# A helical minibinder against an SMI1/KNR4 family protein

The starting design was an 81-residue, four-helix minibinder that laid its second helix across a largely loop-built surface of its target, an SMI1/KNR4 family protein from Eubacteriales.

Target sequence: MKTIYEKYMSLPIDKGLLCLEHGDITTPYFCYPVNAKPIGFEGCILYCFLPEYGEMVFACNPESCADQNVYPLAATFKDFIRLILACGTVNPVEQIVWMDKNKFEEHMASEAKILTNEQKIAVQQLQRELSLLPMENPFEYVKEIQKNFDGSKIQYSDEYYEVAGMENPKRVDTQDEHLFEFEPVVFEINCKDDRS

Starting binder: PTLKDYLEMALPKLRWLKEDMGRMEESSVKNAKISVLFTYQKYDDGSVSEEKYQEFKKTLSKAKSMEELLEIFESFIDNIN

Computed backbone of the complex, before any changes:
């Protein structure tokens, strides 16, 4: 019996319509977690599984202003799809991480105006073929995933640890010359890049 | 567009972040370093030697404020031919 992920991968849907473009990870950027299994890309944002976290779905955004560049979106791939069905593409799902509820509702209203008919058809086909229902409360779901997440198992490259000033937990002889406190930093200003 | 051009295009957002914050936040500085080096990796065209890049990366990683980061980054950009 195929998993939901295996059925998803076999669908004749252009995954780019979901903002999950096919991409080549042959030369991964230094800030992507090591051994990430790609689901898809939205520009530089990698959506992936990490081997330490089973079916949990992550986003990795090198341009994030948050405390971490790697953050979970869904506990399972099934739930990740249910979030996409509710939000139209993966973009609003990822944006929940950075928004309060009022801003998310404004974003959803704006996204609804720009979704193409092709994108709506892709979502309908995805829903039908996988026999899944849209997530009822996508904002609350993603916020709950963020709230309880323990990222201590995420494996980064040596270069990432050097740049971030972090001690690599896999290397007992590594000394961190630069200690940075990792606090969540949510900048609404990421949403204001168009102010020029 | 060259590597230099893409790095220059990253400056306005960083300058805006510096002005908006009012005080240093270590997480924002860390993420800005990652973003700058990601941009370099994405658009590297061979115009900068590996030695100069490693020196830049080492100096950038020690920055503790957006002001320091911007000084280091702008100096690096100005030295690209």
């Amino acid at each position: 019996m195929k998993t939901i992920y295996e059925k998803y991968m076999s669908l004749p849907i252009d995954k780019g319509l979901l903002c999950l473009e096919h991409g080549d990870i042959t030369t991964p950027y230094f800030c992507y977690p090591v051994n990430a299994k790609p689901i898809g890309f939205e520009g530089c944002i990698l959506y992936c599984f990490l081997p330490e976290y089973g079916e949990m779905v992550f986003a990795c955004n090198p341009e994030s202003c948050a405390d971490q560049n790697v953050y979970p979106l869904a506990a399972t791939f099934k739930d990740f799809i249910r979030l996409i069905l509710a939000c139209g593409t993966v973009n609003p799902v990822e944006q929940i991480v950075w928004m309060d509820k009022n801003k998310f509702e404004e974003h959803m209203a704006s996204e609804a105006k720009i979704l193409t008919n092709e994108q709506k058809i892709a979502v309908q086909q995805l829903q039908r073929e996988l026999s899944l229902l849209p997530m009822e409360n996508p904002f609350e779901y993603v916020k709950e995933i963020q709230k309880n997440f323990d990222g201590s198992k995420i494996q980064y490259s040596d270069e990432y640890y050097e740049v971030a000033g972090m001690e690599n937990p896999k290397r007992v002889d590594t000394q961190d010359e630069h200690l940075f406190e990792f606090e969540p930093v949510v900048f609404e200003i990421n949403c204001k890049d168009d102010r020029s | 567009p060259t590597l230099k051009d893409y790095l220059e295009m990253a400056l306005p957002k960083l300058r805006w972040l510096k002005e908006d914050m009012g005080r240093m936040e270590e997480s924002s500085v860390k993420n800005a370093k990652i973003s700058v080096l990601f941009t370099y990796q994405k658009y590297d065209d061979g115009s900068v030697s590996e030695e100069k890049y490693q020196e830049f990366k080492k100096t950038l990683s020690k920055a503790k404020s957006m002001e320091e980061l911007l000084e280091i980054f702008e100096s690096f950009i100005d030295n690209i031919n």

At the centre, binder I34, L37 and F38 covered a mostly nonpolar patch that included target Y29, F30, C31, P62 and V163. To one side, binder S27, K30 and N31 hydrogen-bonded to the target loop at A66 and D67; to the other, binder Q41 reached the backbone of target P28 and F30. All structures here were computed, and every verdict on binding is a prediction from a modelled interface score, with nothing measured. Each step was compared with the best design so far, the reference.

## Step 1: E25S+E26I+N79S

E25S+E26I+N79S was superior by the score and became the reference. None of the original residues had a stable target contact, and afterwards only S25 grazed target D67. Removing two negative charges near that aspartate may have helped, but the contacts did not settle it.

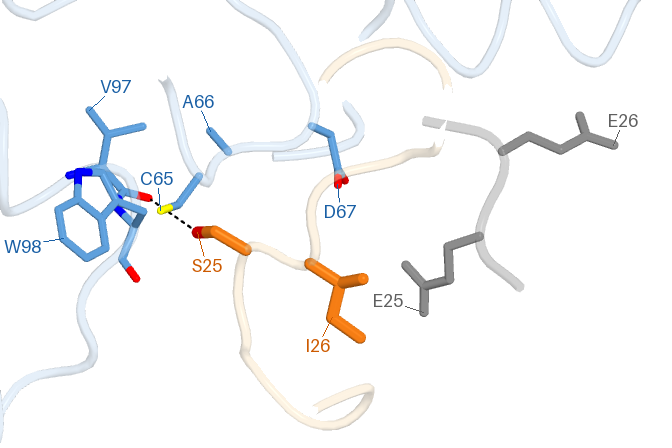
E25S and E26I near target D67 and W98, with old side chains gray, new ones orange and target residues blue. These views use one predicted model apiece and draw its polar contacts as dashes; only those that persist from model to model count as bonds in the text.

## Step 2: M24L+Q41F

M24L+Q41F was far inferior by the score, with no reliable docking. Binder M24 had been uninvolved, whereas Q41 had rested on target Y29 and hydrogen-bonded to the F30 backbone. A phenyl ring cannot make that bond, a plausible cost.

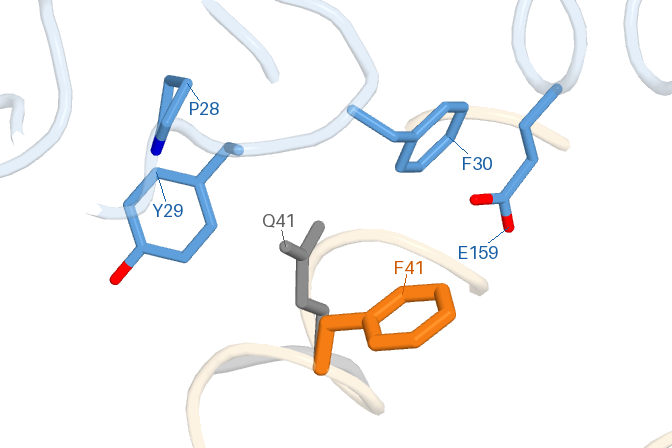
Q41F overlaid on the reference pose, beside target Y29, F30 and E159.

## Step 3: L37P+F38I

By the score, L37P+F38I was far inferior, and its placement was uncertain. Binder L37 had covered target F30 and V163, while F38 spanned target Y29, C31, C44, P62 and E63. Proline disrupts helices and isoleucine lacks the ring's reach, so either could have been responsible.

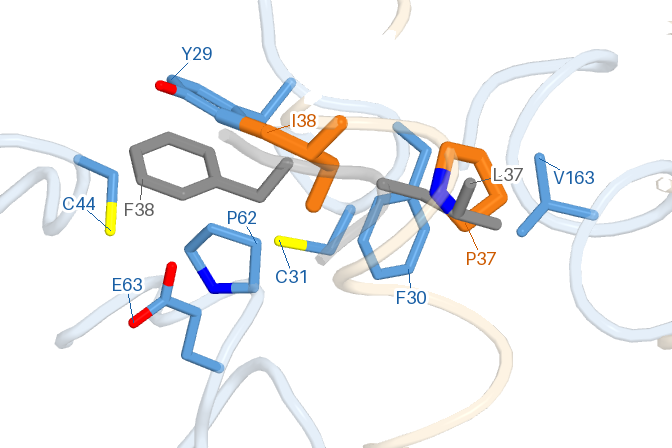
L37P and F38I with target Y29, F30, P62 and V163.

## Step 4: K30N

K30N scored about level with the reference and was not kept. The lysine's hydrogen bonds to target D67 and Q68 gave way to one with the A164 backbone, while binder S28 picked up target D67. It looked like an even trade.

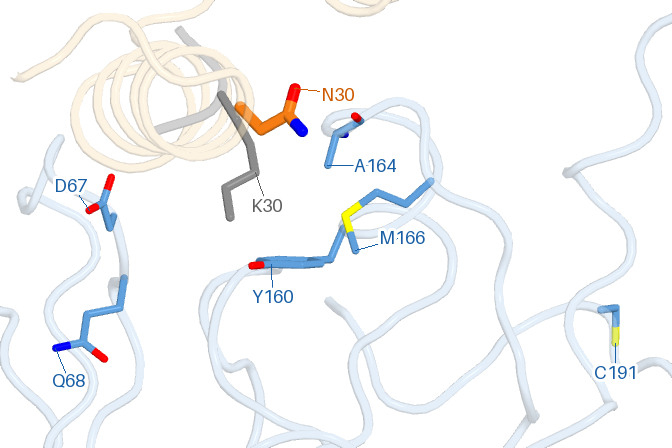
K30N among target D67, Q68 and A164.

## Step 5: R23Q+F38V+Q41V

R23Q+F38V+Q41V proved far inferior by the score and yielded no dependable complex. Binder R23 had made no lasting contact. The valines were likelier causes, being too small to replace F38's ring and unable to reproduce Q41's hydrogen bond.

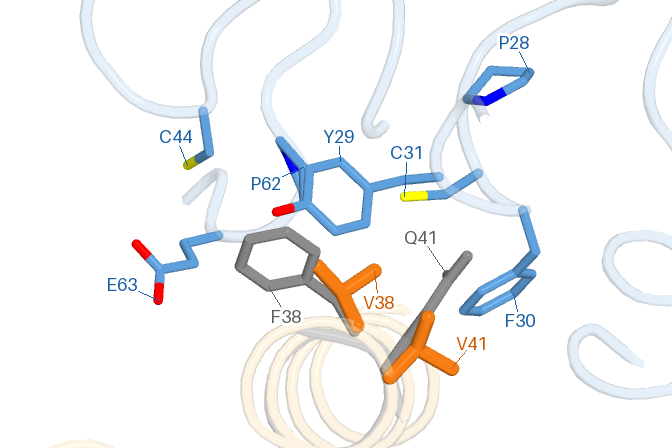
F38V and Q41V overlaid on the reference pose, near target Y29, F30 and C44.

## Step 6: S28R+I34T

The score rated S28R+I34T far inferior, and the binding mode was unresolved. Binder I34 had nestled against target F30, C31, N69 and Y160, where threonine would offer less nonpolar surface. Binder S28 had only brushed target D67, though a bulky arginine there may also have interfered.

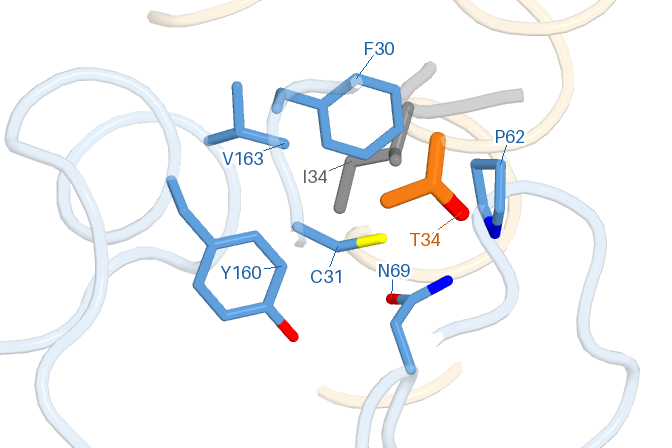
I34T facing target F30, C31, N69 and Y160.

## Step 7: K30W+S61M

K30W+S61M came out far inferior by the score, without a trustworthy pose. Binder K30 had bonded to target D67 and Q68, and S61 had skimmed target E162 and V163. Both swaps added bulk, so crowding was a possible explanation.

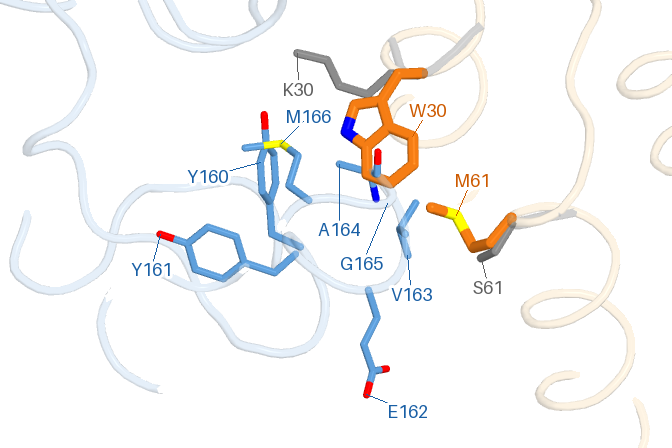
K30W and S61M overlaid on the reference pose, along target Y160 to M166.

## Step 8: L37I

L37I alone was far superior by the score and was carried forward. Isoleucine touched the same target residues as leucine, F30 and V163, but its neighbours rearranged. Binder K30 gained a hydrogen bond to target Y160 and contact with M166, and binder K33 settled on target V163. Binder Q41 released target Y29 and its bond to the F30 backbone. A differently shaped hydrophobe apparently seated the helix better against the target's Y160 to M166 stretch.

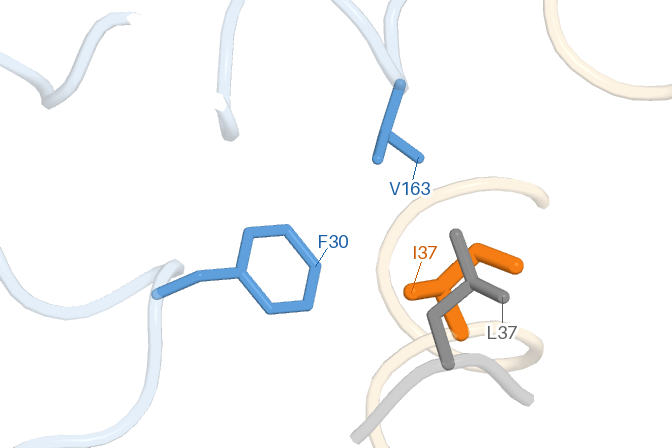
L37I against target F30 and V163.

## Step 9: N31F+S35R+Q41N

Against the new reference, N31F+S35R+Q41N was far inferior by the score. Binder N31 had hydrogen-bonded to the backbone of target A66 and D67; phenylalanine merely leaned on target S64. Shortening binder Q41 removed its bond to target E159. The new arginine bonded to the target E63 backbone, which seemingly could not offset those losses.

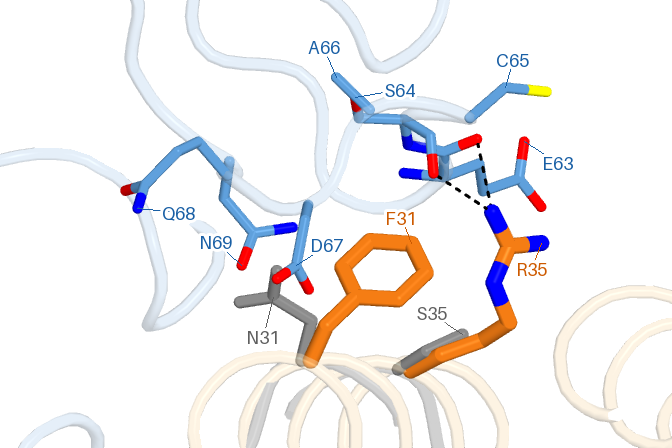
N31F and S35R beside the target loop from E63 to N69.

## Step 10: K33R+I34T

K33R+I34T was far inferior by the score, and the binder shifted. Threonine kept target F30 and V163 but lost C31 and Y160, while arginine replaced the lysine's packing and A164 bond with a bond to the target V163 backbone. Binder L17 also left target C65. Two poor results now implicated I34T, though neither isolated it.

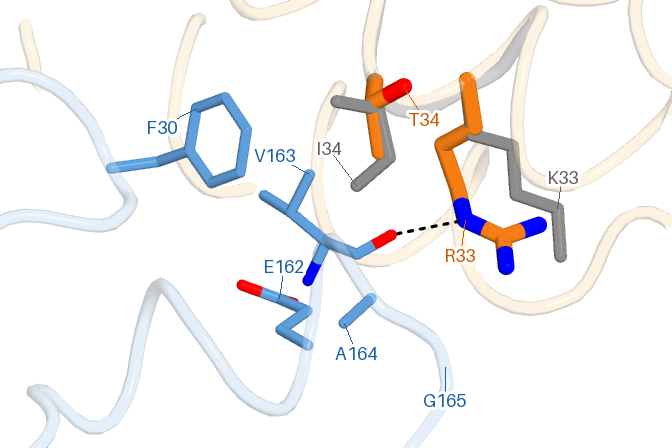
K33R and I34T with target F30, V163 and A164.

## Step 11: K13R+S35T+F38A

The score placed K13R+S35T+F38A as inferior. Alanine retained target Y29 but could not reach C44, P62 or E63. Binder position 13 lost its bond to the target E63 backbone, and position 35 stayed marginal. The missing ring probably mattered, although the binder still docked without it.

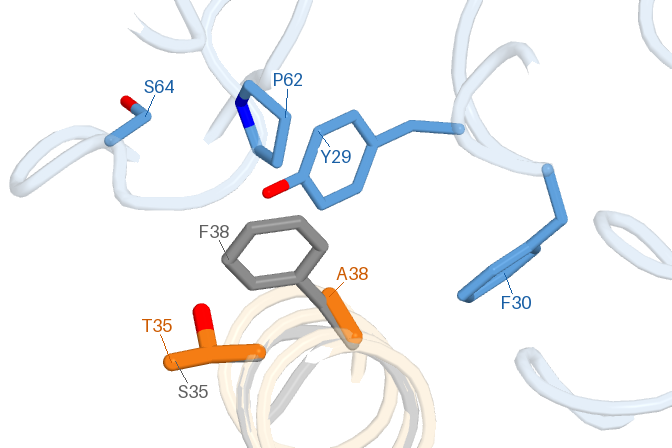
F38A and S35T near target Y29, P62 and S64.

## Step 12: P12N+S75D

P12N+S75D was superior by the score and became the reference. Neither position held a target contact before or after. Elsewhere, binder W16 and M21 met target W98, binder R23 bonded to the target C65 backbone, and binder K57 and S61 stopped packing against target V163. Removing a proline may have let helix 1 settle differently, but the swaps were not tested separately.

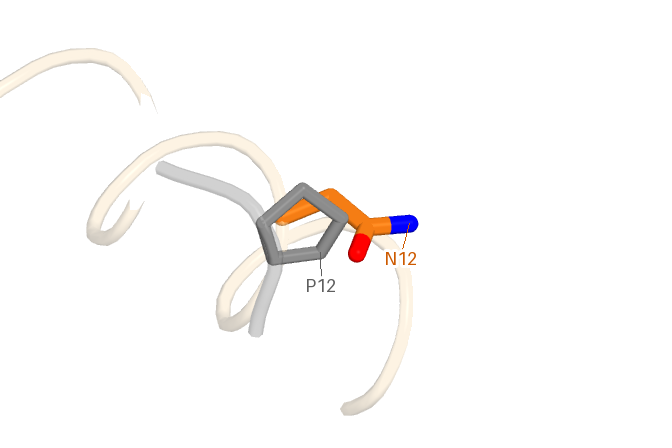
P12N, with no target residue near enough to draw.

## Step 13: S35N+I37M

S35N+I37M left the score essentially unchanged, so the reference stood. Methionine covered target F30 and V163 as isoleucine had, asparagine remained peripheral, and binder K57 gained a salt bridge to target E162. Position 37 thus appeared not to require isoleucine's branching.

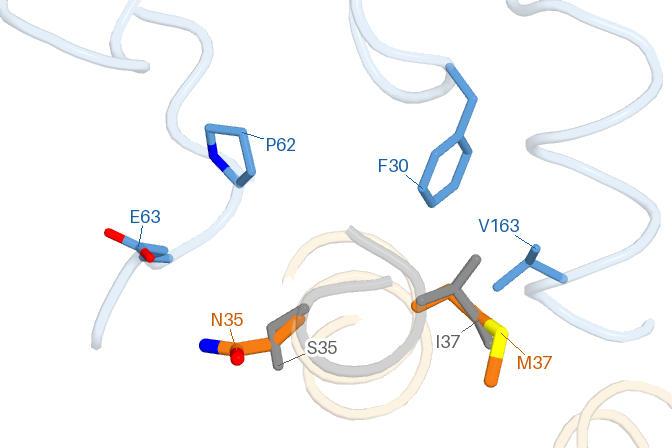
S35N and I37M with target F30, P62, E63 and V163.

## Step 14: S25T+F38E

By the score, S25T+F38E was far inferior, and no convincing complex emerged. S25T was a mild change at the fringe of target D67. F38E seemed more damaging, putting a carboxylate where a ring had lain against target Y29, C44, P62 and the acidic E63.

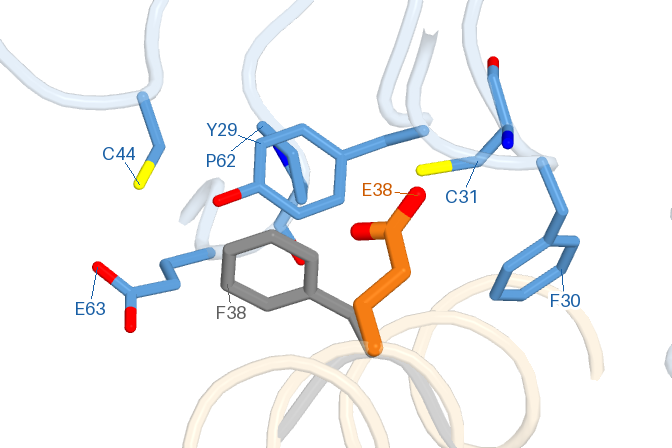
F38E overlaid on the reference pose, among target Y29, C44, P62 and E63.

## Step 15: S28R+F38Q+S61T

S28R+F38Q+S61T ranked far inferior by the score. Glutamine touched target Y29, F30 and P62 but gave up C44 and E63, while threonine rested on target V163. Arginine lost the serine's hydrogen bond to target D67, and binder R23 let go of target C65 and A66. Both the central patch and the loop contacts probably suffered, despite new polar contacts from binder K13 and K42.

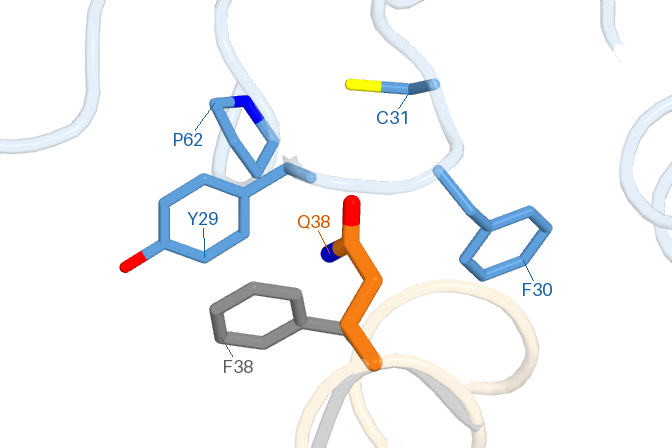
F38Q beside target Y29, F30, C31 and P62.

## Step 16: K30Y+K42A

K30Y+K42A roughly tied on the score and was not adopted. Tyrosine lay against target A164 and M166, as lysine had. Alanine lost target C44 and only grazed Y29, suggesting that binder K42 contributed little.

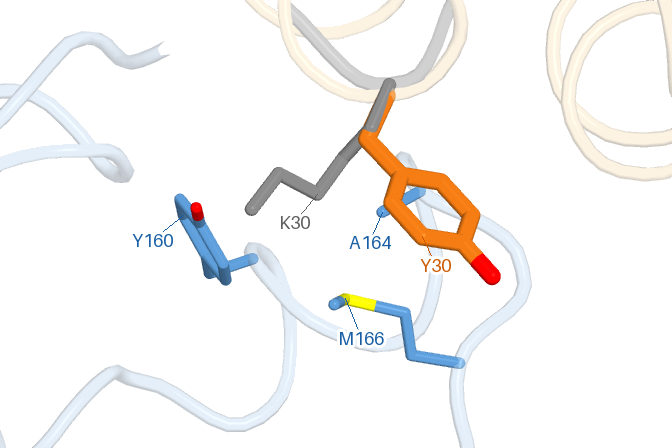
K30Y next to target Y160, A164 and M166.

## Step 17: K30W+S35E+Y43Q

K30W+S35E+Y43Q was far inferior by the score and could not be placed reliably. Binder Y43 had no persistent contact, and S35 had just skimmed target P62. Tryptophan may have been too large for the lysine's site on target A164 and M166, or glutamate may have been repelled by target E63.

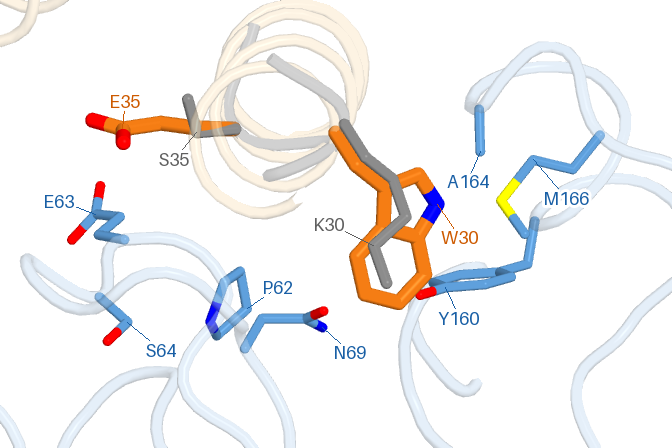
K30W and S35E overlaid on the reference pose, near target P62, E63, A164 and M166.

## The resulting design and what the target wants

The best design came from step 12 and carried E25S+E26I+N79S, L37I and P12N+S75D. It was far superior to the start by the score, with a confidently predicted interface.

Final binder: PTLKDYLEMALNKLRWLKEDMGRMSISSVKNAKISVIFTYQKYDDGSVSEEKYQEFKKTLSKAKSMEELLEIFEDFIDSIN

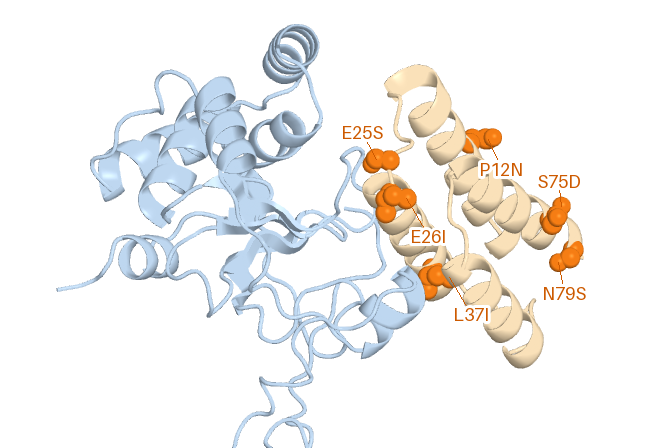
The final complex, with the target pale blue, the binder pale orange and side chains that differ from the start as orange spheres.

The predictions favored a nonpolar ridge on binder helix 2: isoleucine at 34 against target F30, C31 and Y160, isoleucine or perhaps methionine at 37 over target F30 and V163, and phenylalanine at 38 against target Y29, C44 and P62. Around it they favored hydrogen bonding, with binder R23, S28 and N31 holding the target's S64 to N69 loop and binder Q41 reaching target E159. Binder position 30 accepted lysine, asparagine or tyrosine.

Variants that removed the helix 1 proline or the acids at binder 25 and 26 also scored better. The things to avoid, all inferred from combined swaps, were smaller or polar residues at 34 and 38, proline within helix 2, arginine at 28, tryptophan at 30, and replacing N31 or Q41.